# Mutation by mutation: a minibinder on a Psychromonas transcription elongation factor

The target is a transcription elongation factor from Psychromonas, possibly one domain of it; such proteins help RNA polymerase keep transcribing. The binder is a 66-residue minibinder.

Target sequence: MNKIQLHQQLMVHLQQLLDNAKAAAKRAHETATSEENIAENKYDTLALEAAYLAQGQSQRVTQCQADIDACINLPLGKSSIVELGAVIVLLDQHDQAKYLLICPVAGGMKLQWGEHVIQVVTPQSPIGAAVFKQPVNQEISMTIAGKSQHYEILQII

Starting binder sequence: NKKEEAKELMKELEELAEEMAKILKEAFDGDDDDDSNEISAPEELDYLGPEFYFKALDFMTVLIAQ

Computed backbone of the complex, before any changes:
Amino acid sequence: MNKIQLHQQLMVHLQQLLDNAKAAAKRAHETATSEENIAENKYDTLALEAAYLAQGQSQRVTQCQADIDACINLPLGKSSIVELGAVIVLLDQHDQAKYLLICPVAGGMKLQWGEHVIQVVTPQSPIGAAVFKQPVNQEISMTIAGKSQHYEILQII
Amino acid sequence: NKKEEAKELMKELEELAEEMAKILKEAFDGDDDDDSNEISAPEELDYLGPEFYFKALDFMTVLIAQ
């Protein structure tokens, strides 16, 4: 798997999230403005709830679009330190490899890197903040869910 | 058919809830070797939480339309 294919995977997943959000927003809007529901629910809590749901889904659409915009020109070049667009291999205290993609958004999303699952992290997350701008061989310690985690940056791709 | 849409959304919500529960169980299992009061949620929940939330809102929309 090269980084171009990984980036394409990311963009496909982000587009799916946007498409899902648009479909949900369309359903909520149609429910809130339906002739049947307007006539029946004009002064009813159901009409207010449908309008609230439509607003929530529209905000989600806006966020999904912004996420796409943030990643469409993600730098794919190699770097000596962890930058946006870097793929990094972390080695944990049990000698298990963990694969990360550093993105401005979409933290927690899982993608495929060859045979491996790769997790998207942002520089603002605990692990992303710990690795961001660090070189290969940097040792990283952090606490996640009350547990100490220890890693070494094995590779930056 | 809105009834079939609701069933599909409920199934998807159940799958997301099971995945999130598994992540939380794994995150809180084992020894506590850090006495800090600071706790960070697993990063996987940053992705799954909003997915569950907005799918739940979609499910509510389908129920109102029935």

The site spans target helices, including A24, R27, L53 and R60, and strands and loops, including K98, K110, V121 and S125. The binder meets it mostly through its second helix. All structures and outcomes here are computed, not measured, so experiments could disagree with the binding effects described.

Each candidate is compared with the running best, which is at first the starting design.

## F to Q at position 54

Q: What happens when F54, in the binder's second helix, becomes glutamine?

A: The mutation is predicted to be strongly deleterious, so F54 stays. In the running best, F54 packs against target R60, and its backbone hydrogen-bonds to target Q57. The mutant has no reliable modelled placement, so its new contacts are unknown. A likely reason is that glutamine lacks the aromatic ring that rests on R60.

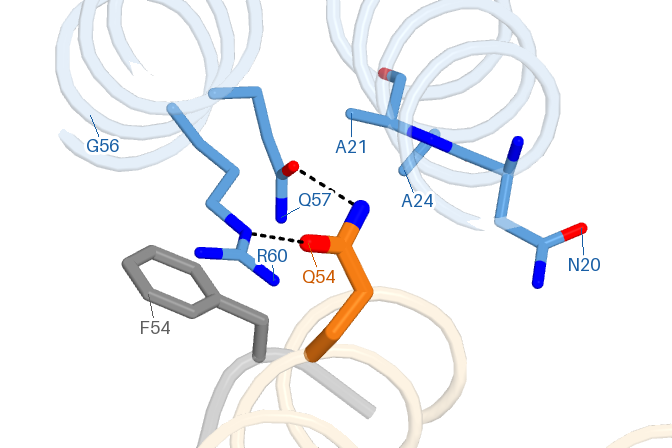
F to Q at position 54, near target Q57 and R60; the old side chain is gray, the new one orange and the target's residues blue. These views use one predicted model apiece and draw its polar contacts as dashes; a bond that most other predictions lack is treated as absent in the text.

## Y to S at position 53

Q: Does serine work in place of Y53, the neighboring helix residue?

A: Predicted affinity falls, and the running best is unchanged. Y53 has no steady contact with the target, and the mutant's pose is too uncertain to interpret. The contacts therefore don't explain the loss; perhaps the large aromatic side chain supports the binder's own fold.

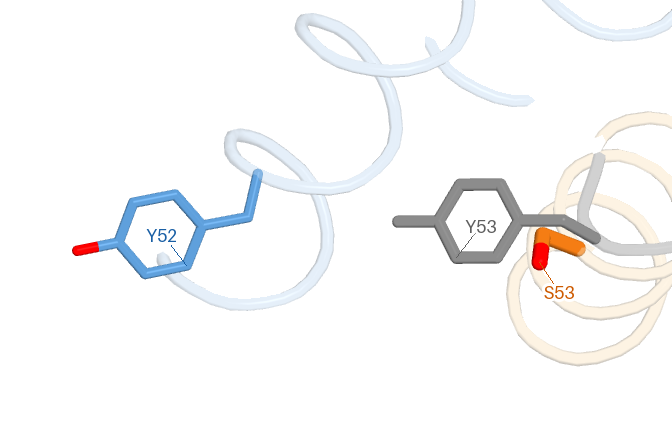
Y to S at position 53, with target Y52.

## E to P at position 43, P to E at position 50, I to S at position 64

Q: How does the second helix fare with these three mutations together?

A: This candidate is far less likely to bind, by the model, and none of the three is kept. Beforehand, E43 packs on target V121, S125 and I127 and hydrogen-bonds to S125; P50 only grazes R60; I64 packs on T31, L46 and E49. No dependable pose shows what replaces these contacts. Losing the greasy side chain at 64 may contribute, but the trial can't separate the three.

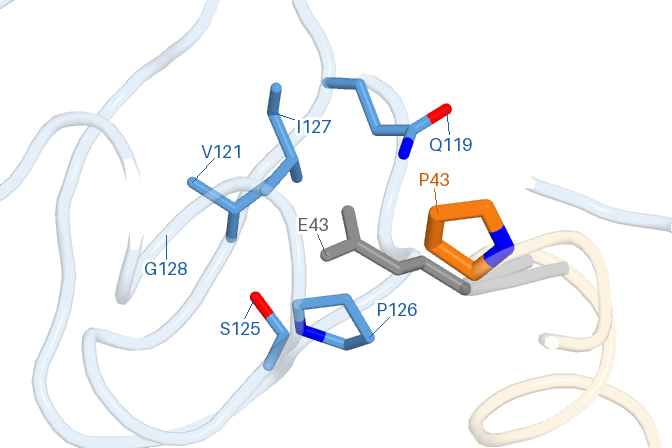
E to P at position 43, near target V121, S125 and I127.

## D to Y at position 34

Q: What does tyrosine do at position 34, near the start of the second helix?

A: It is predicted to be neutral, and the running best keeps D34. The aspartate has no steady target contact, whereas Y34 packs on target G146 and K147. The larger side chain finds new neighbors, yet the added contact brings no predicted gain, and the contacts don't say why.

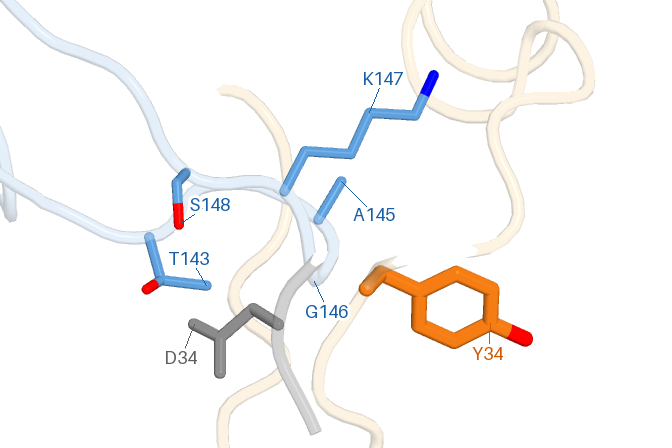
D to Y at position 34, near target G146 and K147.

## D to N at position 58

Q: Can asparagine, close to aspartate in size but uncharged, replace D58 in the second helix?

A: The swap is predicted to weaken binding severely, and D58 remains. D58 packs on target A24 and forms a salt bridge with target R27. The mutant's pose is not trustworthy, but neutral asparagine cannot form that salt bridge, which probably accounts for much of the loss.

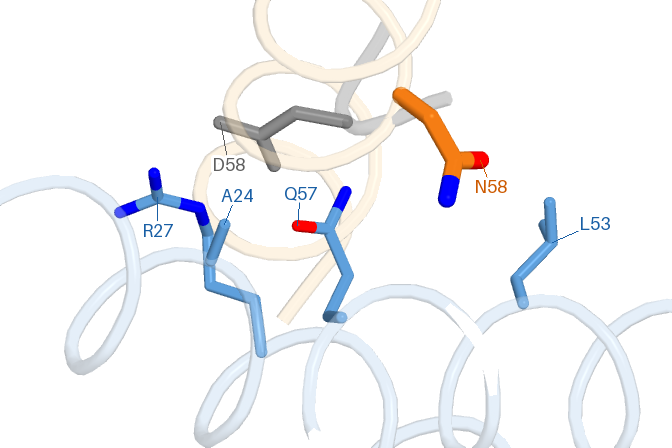
D to N at position 58, laid onto the earlier design's pose, near target A24 and R27.

## A to D at position 27, D to I at position 33, T to E at position 61

Q: What is the combined effect of these mutations, one in the first helix and two in the second?

A: They are predicted to destabilize the complex greatly, and all three are dropped. A27 lies only lightly against target A145, D33 has no steady contact, and T61 packs on target R27 and A28. With no firm pose for the candidate, the contacts cannot show which mutation does the harm. One possibility is that the bulkier, charged glutamate fits poorly where T61 packs.

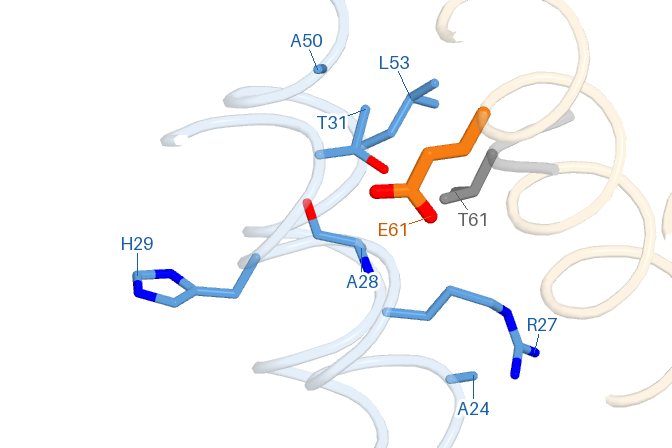
T to E at position 61, near target R27 and A28.

## D to E at position 58

Q: Does glutamate, which keeps the negative charge but is longer, suit position 58?

A: It is predicted to be deleterious, so aspartate is retained. Both versions pack on target A24 and form a salt bridge with target R27, so the listed contacts don't explain the drop. The extra length may simply fit less well.

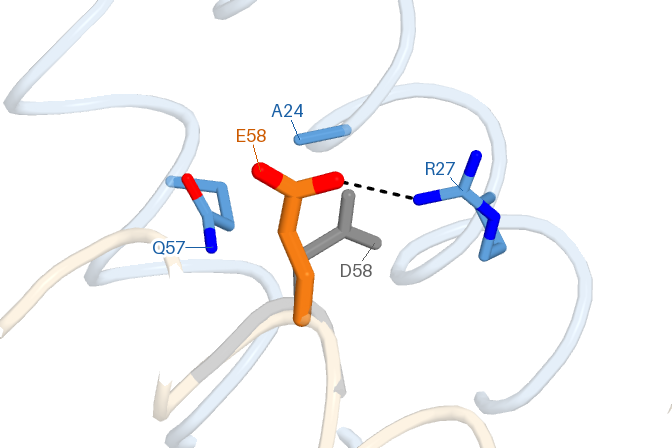
D to E at position 58, near target A24 and R27.

## P to S at position 50, D to T at position 58, T to M at position 61

Q: How does this triple change to the second helix perform?

A: Binding is predicted to weaken, and the running best stands. P50 makes only slight contact with target R60, D58 holds its salt bridge with R27, and T61 packs on R27 and A28. The candidate's own contacts can't be read with confidence. Threonine at 58 has no charge to pair with R27, a plausible cause, though the mutations are not tested apart here.

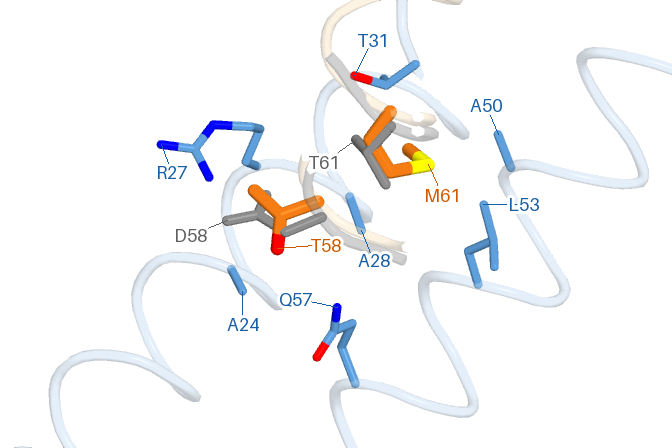
T to M at position 61 and D to T at position 58, near target A24, R27 and A28.

## L to M at position 57

Q: What if L57, in the second helix, becomes methionine?

A: Predicted affinity rises, and M57 is carried forward in a new running best. L57 packs on target L53; M57 keeps that contact and adds target G56. Methionine's longer, still greasy side chain probably lets it cover a little more of the surface.

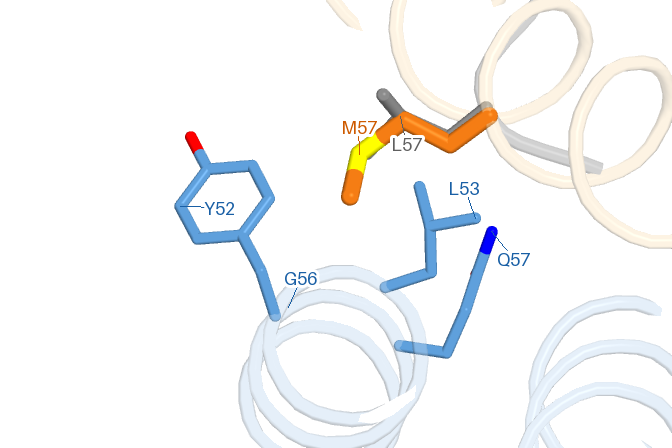
L to M at position 57, near target L53 and G56.

## F to Q at position 54, D to E at position 58, T to I at position 61

Q: With M57 in place, how do these three mutations do as a set?

A: The set is predicted to be strongly deleterious, and none is adopted. It alters the F54 packing on target R60, the D58 salt bridge with R27 and the T61 packing on R27 and A28. The resulting pose is unreliable. Loss of the aromatic ring at 54 is a likely contributor, but this candidate can't apportion the blame.

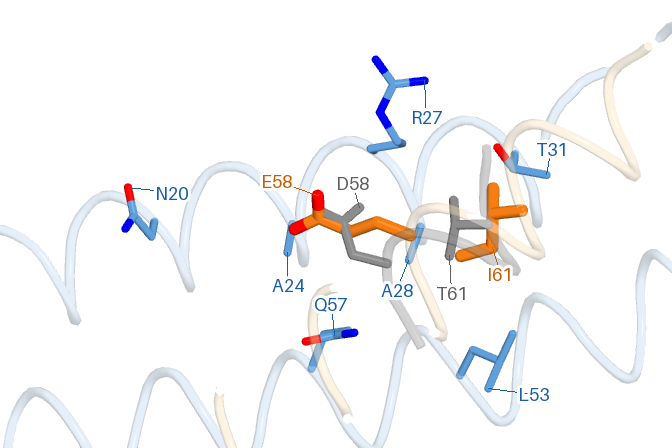
T to I at position 61 and D to E at position 58, near target R27, A28 and T31.

## T to V at position 61

Q: Valine is close to threonine in size but has no hydroxyl; does it suit position 61?

A: By the model, this candidate is less likely to bind, and T61 stays. Yet V61 keeps the packing on target R27 and A28 and adds T31 and L53, while binder I39 gains I144 and A65 gains T31. More contact does not mean better predicted binding here. Losing the polar hydroxyl may matter, though the contacts don't show it.

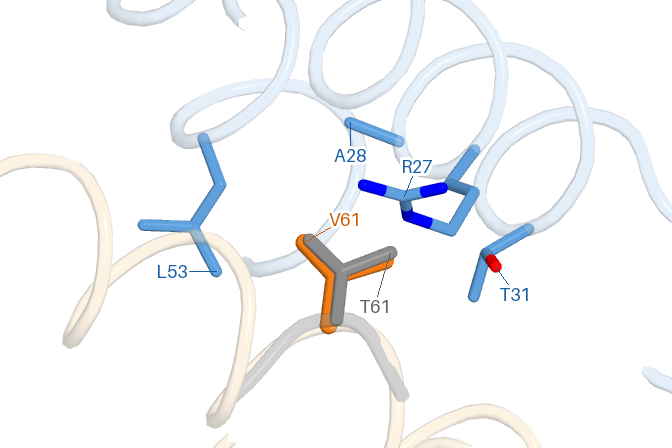
T to V at position 61, near target R27, A28, T31 and L53.

## F to L at position 54

Q: Is leucine, greasy but not aromatic, a fair substitute for F54?

A: Binding is predicted to weaken sharply, and phenylalanine is kept. F54 packs on target R60, with its backbone hydrogen-bonded to Q57; no confident placement exists for the mutant. Because leucine is also greasy, the aromatic ring itself is probably what matters beside R60.

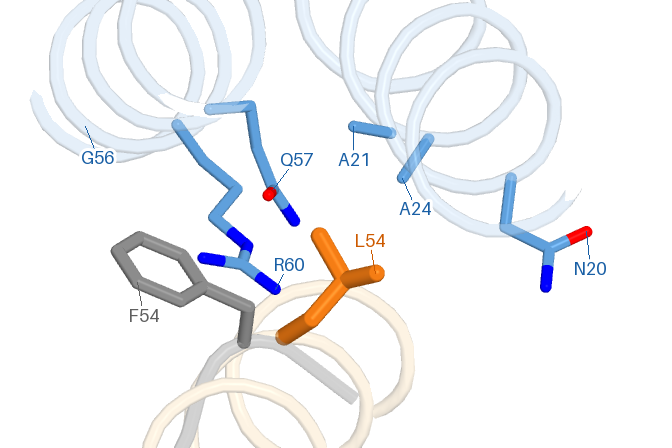
F to L at position 54, near target Q57 and R60.

## E to D at position 43

Q: What does shortening E43 to aspartate do?

A: Almost nothing: the mutation is predicted to be neutral, and E43 remains. In the running best, E43 packs on target G107, V121 and S125 and hydrogen-bonds to S125. The shorter D43 loses the packing but keeps the hydrogen bond, which may be enough to hold predicted binding level.

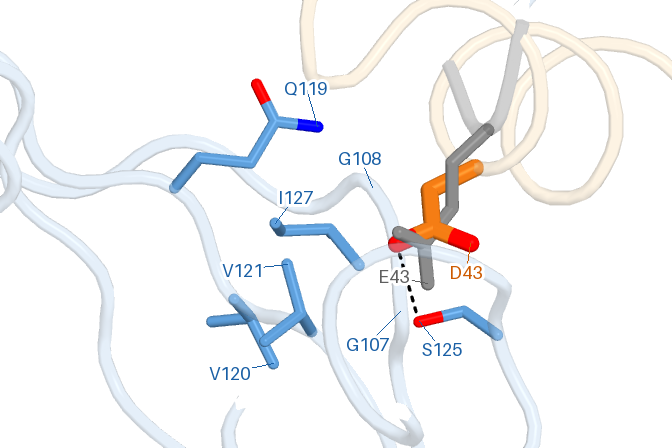
E to D at position 43, near target G107, V121 and S125.

## E to G at position 43, Y to H at position 47, F to Q at position 54

Q: How does the second helix cope with these three mutations at once?

A: The complex is predicted to be heavily destabilized, and all three are set aside. E43 loses its side chain altogether, Y47 normally packs on target L17, G108 and M109, and F54 on R60. What the mutants touch is unclear. Losing the aromatic ring at 54 is a probable factor, but the shares of the other two remain unknown.

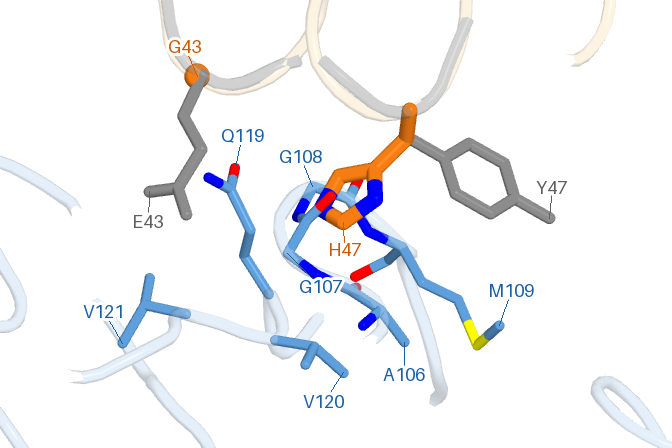
E to G at position 43 and Y to H at position 47, laid onto the earlier design's pose, near target G107, G108 and M109.

## E to L at position 5

Q: What follows from putting leucine at position 5, in the first helix?

A: The mutation is predicted to be beneficial, and L5 joins M57 in the running best. E5 makes only a faint contact with target R27, whereas L5 packs on it. Leucine may rest against the nonpolar part of the arginine side chain.

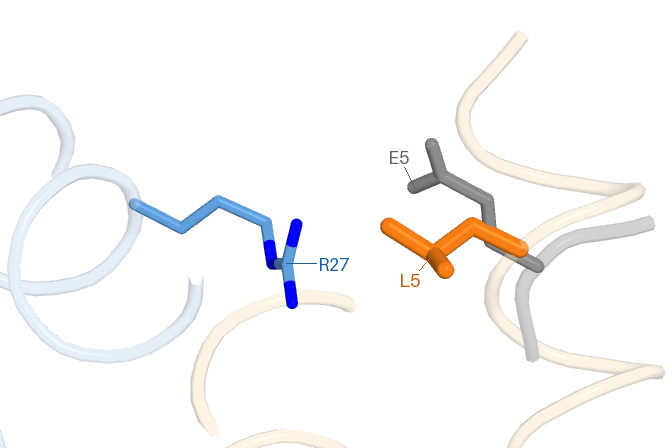
E to L at position 5, near target R27.

## E to T at position 44, Y to R at position 47, D to V at position 58

Q: Can these second-helix positions change together?

A: Predicted affinity falls steeply, and the running best is unchanged. E44 has a salt bridge with target K110, Y47 packs on L17, G108 and M109, and D58 has its salt bridge with R27. No trustworthy pose shows the new contacts. Two acidic partners for basic target residues disappear, a likely cause, but no single mutation can be held responsible.

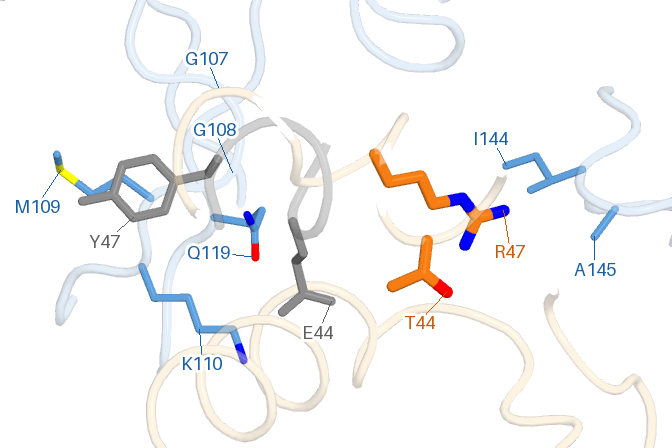
Y to R at position 47 and E to T at position 44, laid onto the earlier design's pose, near target G108, M109 and K110.

## S to V at position 40, P to T at position 50, F to Y at position 54

Q: What do these three second-helix mutations do as a group?

A: Together they are predicted to strengthen binding, and all three enter the running best. S40 only brushes target Q119, while V40 packs on K98 and Q119. T50 touches R60 as lightly as P50 did, and Y54 retains the packing on R60 and the backbone hydrogen bond to Q57. Elsewhere, E43 gains T122 and I64 loses L46. The greasier V40 may help, but no mutation is isolated.

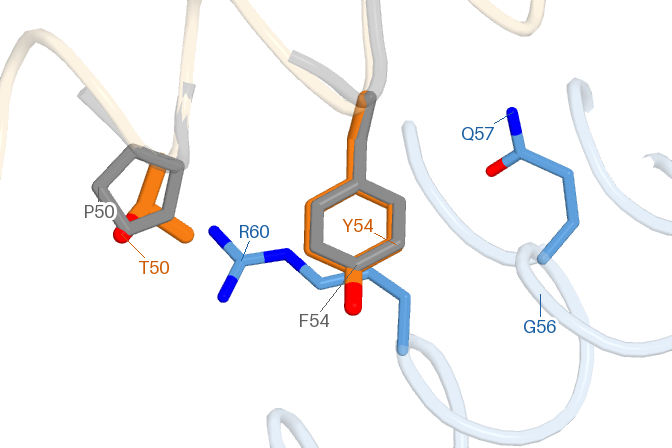
F to Y at position 54 and P to T at position 50, near target Q57 and R60.

## The overall best

The last candidate is the overall best, predicted to bind far better than the start. It carries L5, V40, T50, Y54 and M57.

Final binder sequence: NKKELAKELMKELEELAEEMAKILKEAFDGDDDDDSNEIVAPEELDYLGTEFYYKAMDFMTVLIAQ

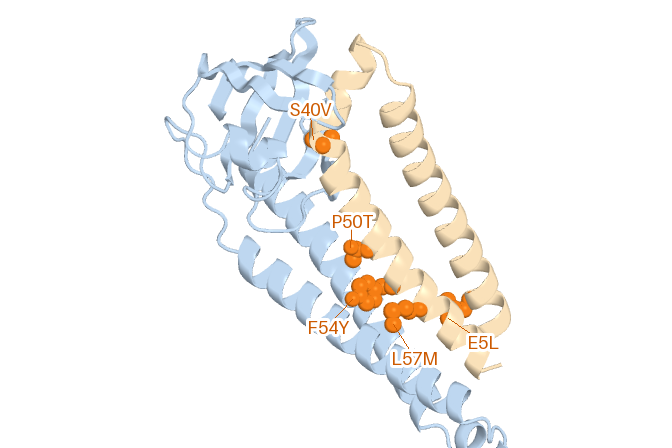
The whole final complex, with the target pale blue, the binder pale orange and the side chains that differ from the start shown as orange spheres.

## What this target wants from a binder

The predictions favor a second helix that combines acidic, aromatic and greasy side chains. Position 58 wants aspartate, facing target R27: asparagine is much worse, and even glutamate, with the same charge, is worse. Position 54 wants an aromatic ring against R60. Glutamine and leucine each fail alone, while tyrosine appears in a successful group.

Position 61 favors threonine over valine, despite valine's extra contacts; other replacements there are tested only in groups. Position 43 accepts glutamate or aspartate, both able to hydrogen-bond to S125. E44, paired with K110, and Y47, packed near G108 and M109, look worth keeping, but their replacements are never tested alone.

Greasy side chains are favored at 57, where methionine beats leucine beside L53 and G56, and at 5, where leucine packs on R27. Valine at 40 is promising but unproven by itself. The predictions advise against removing the charge at 58 or the ring at 54, and against counting contacts as gains in themselves: tyrosine at 34 and valine at 61 both add contacts without improving predicted binding.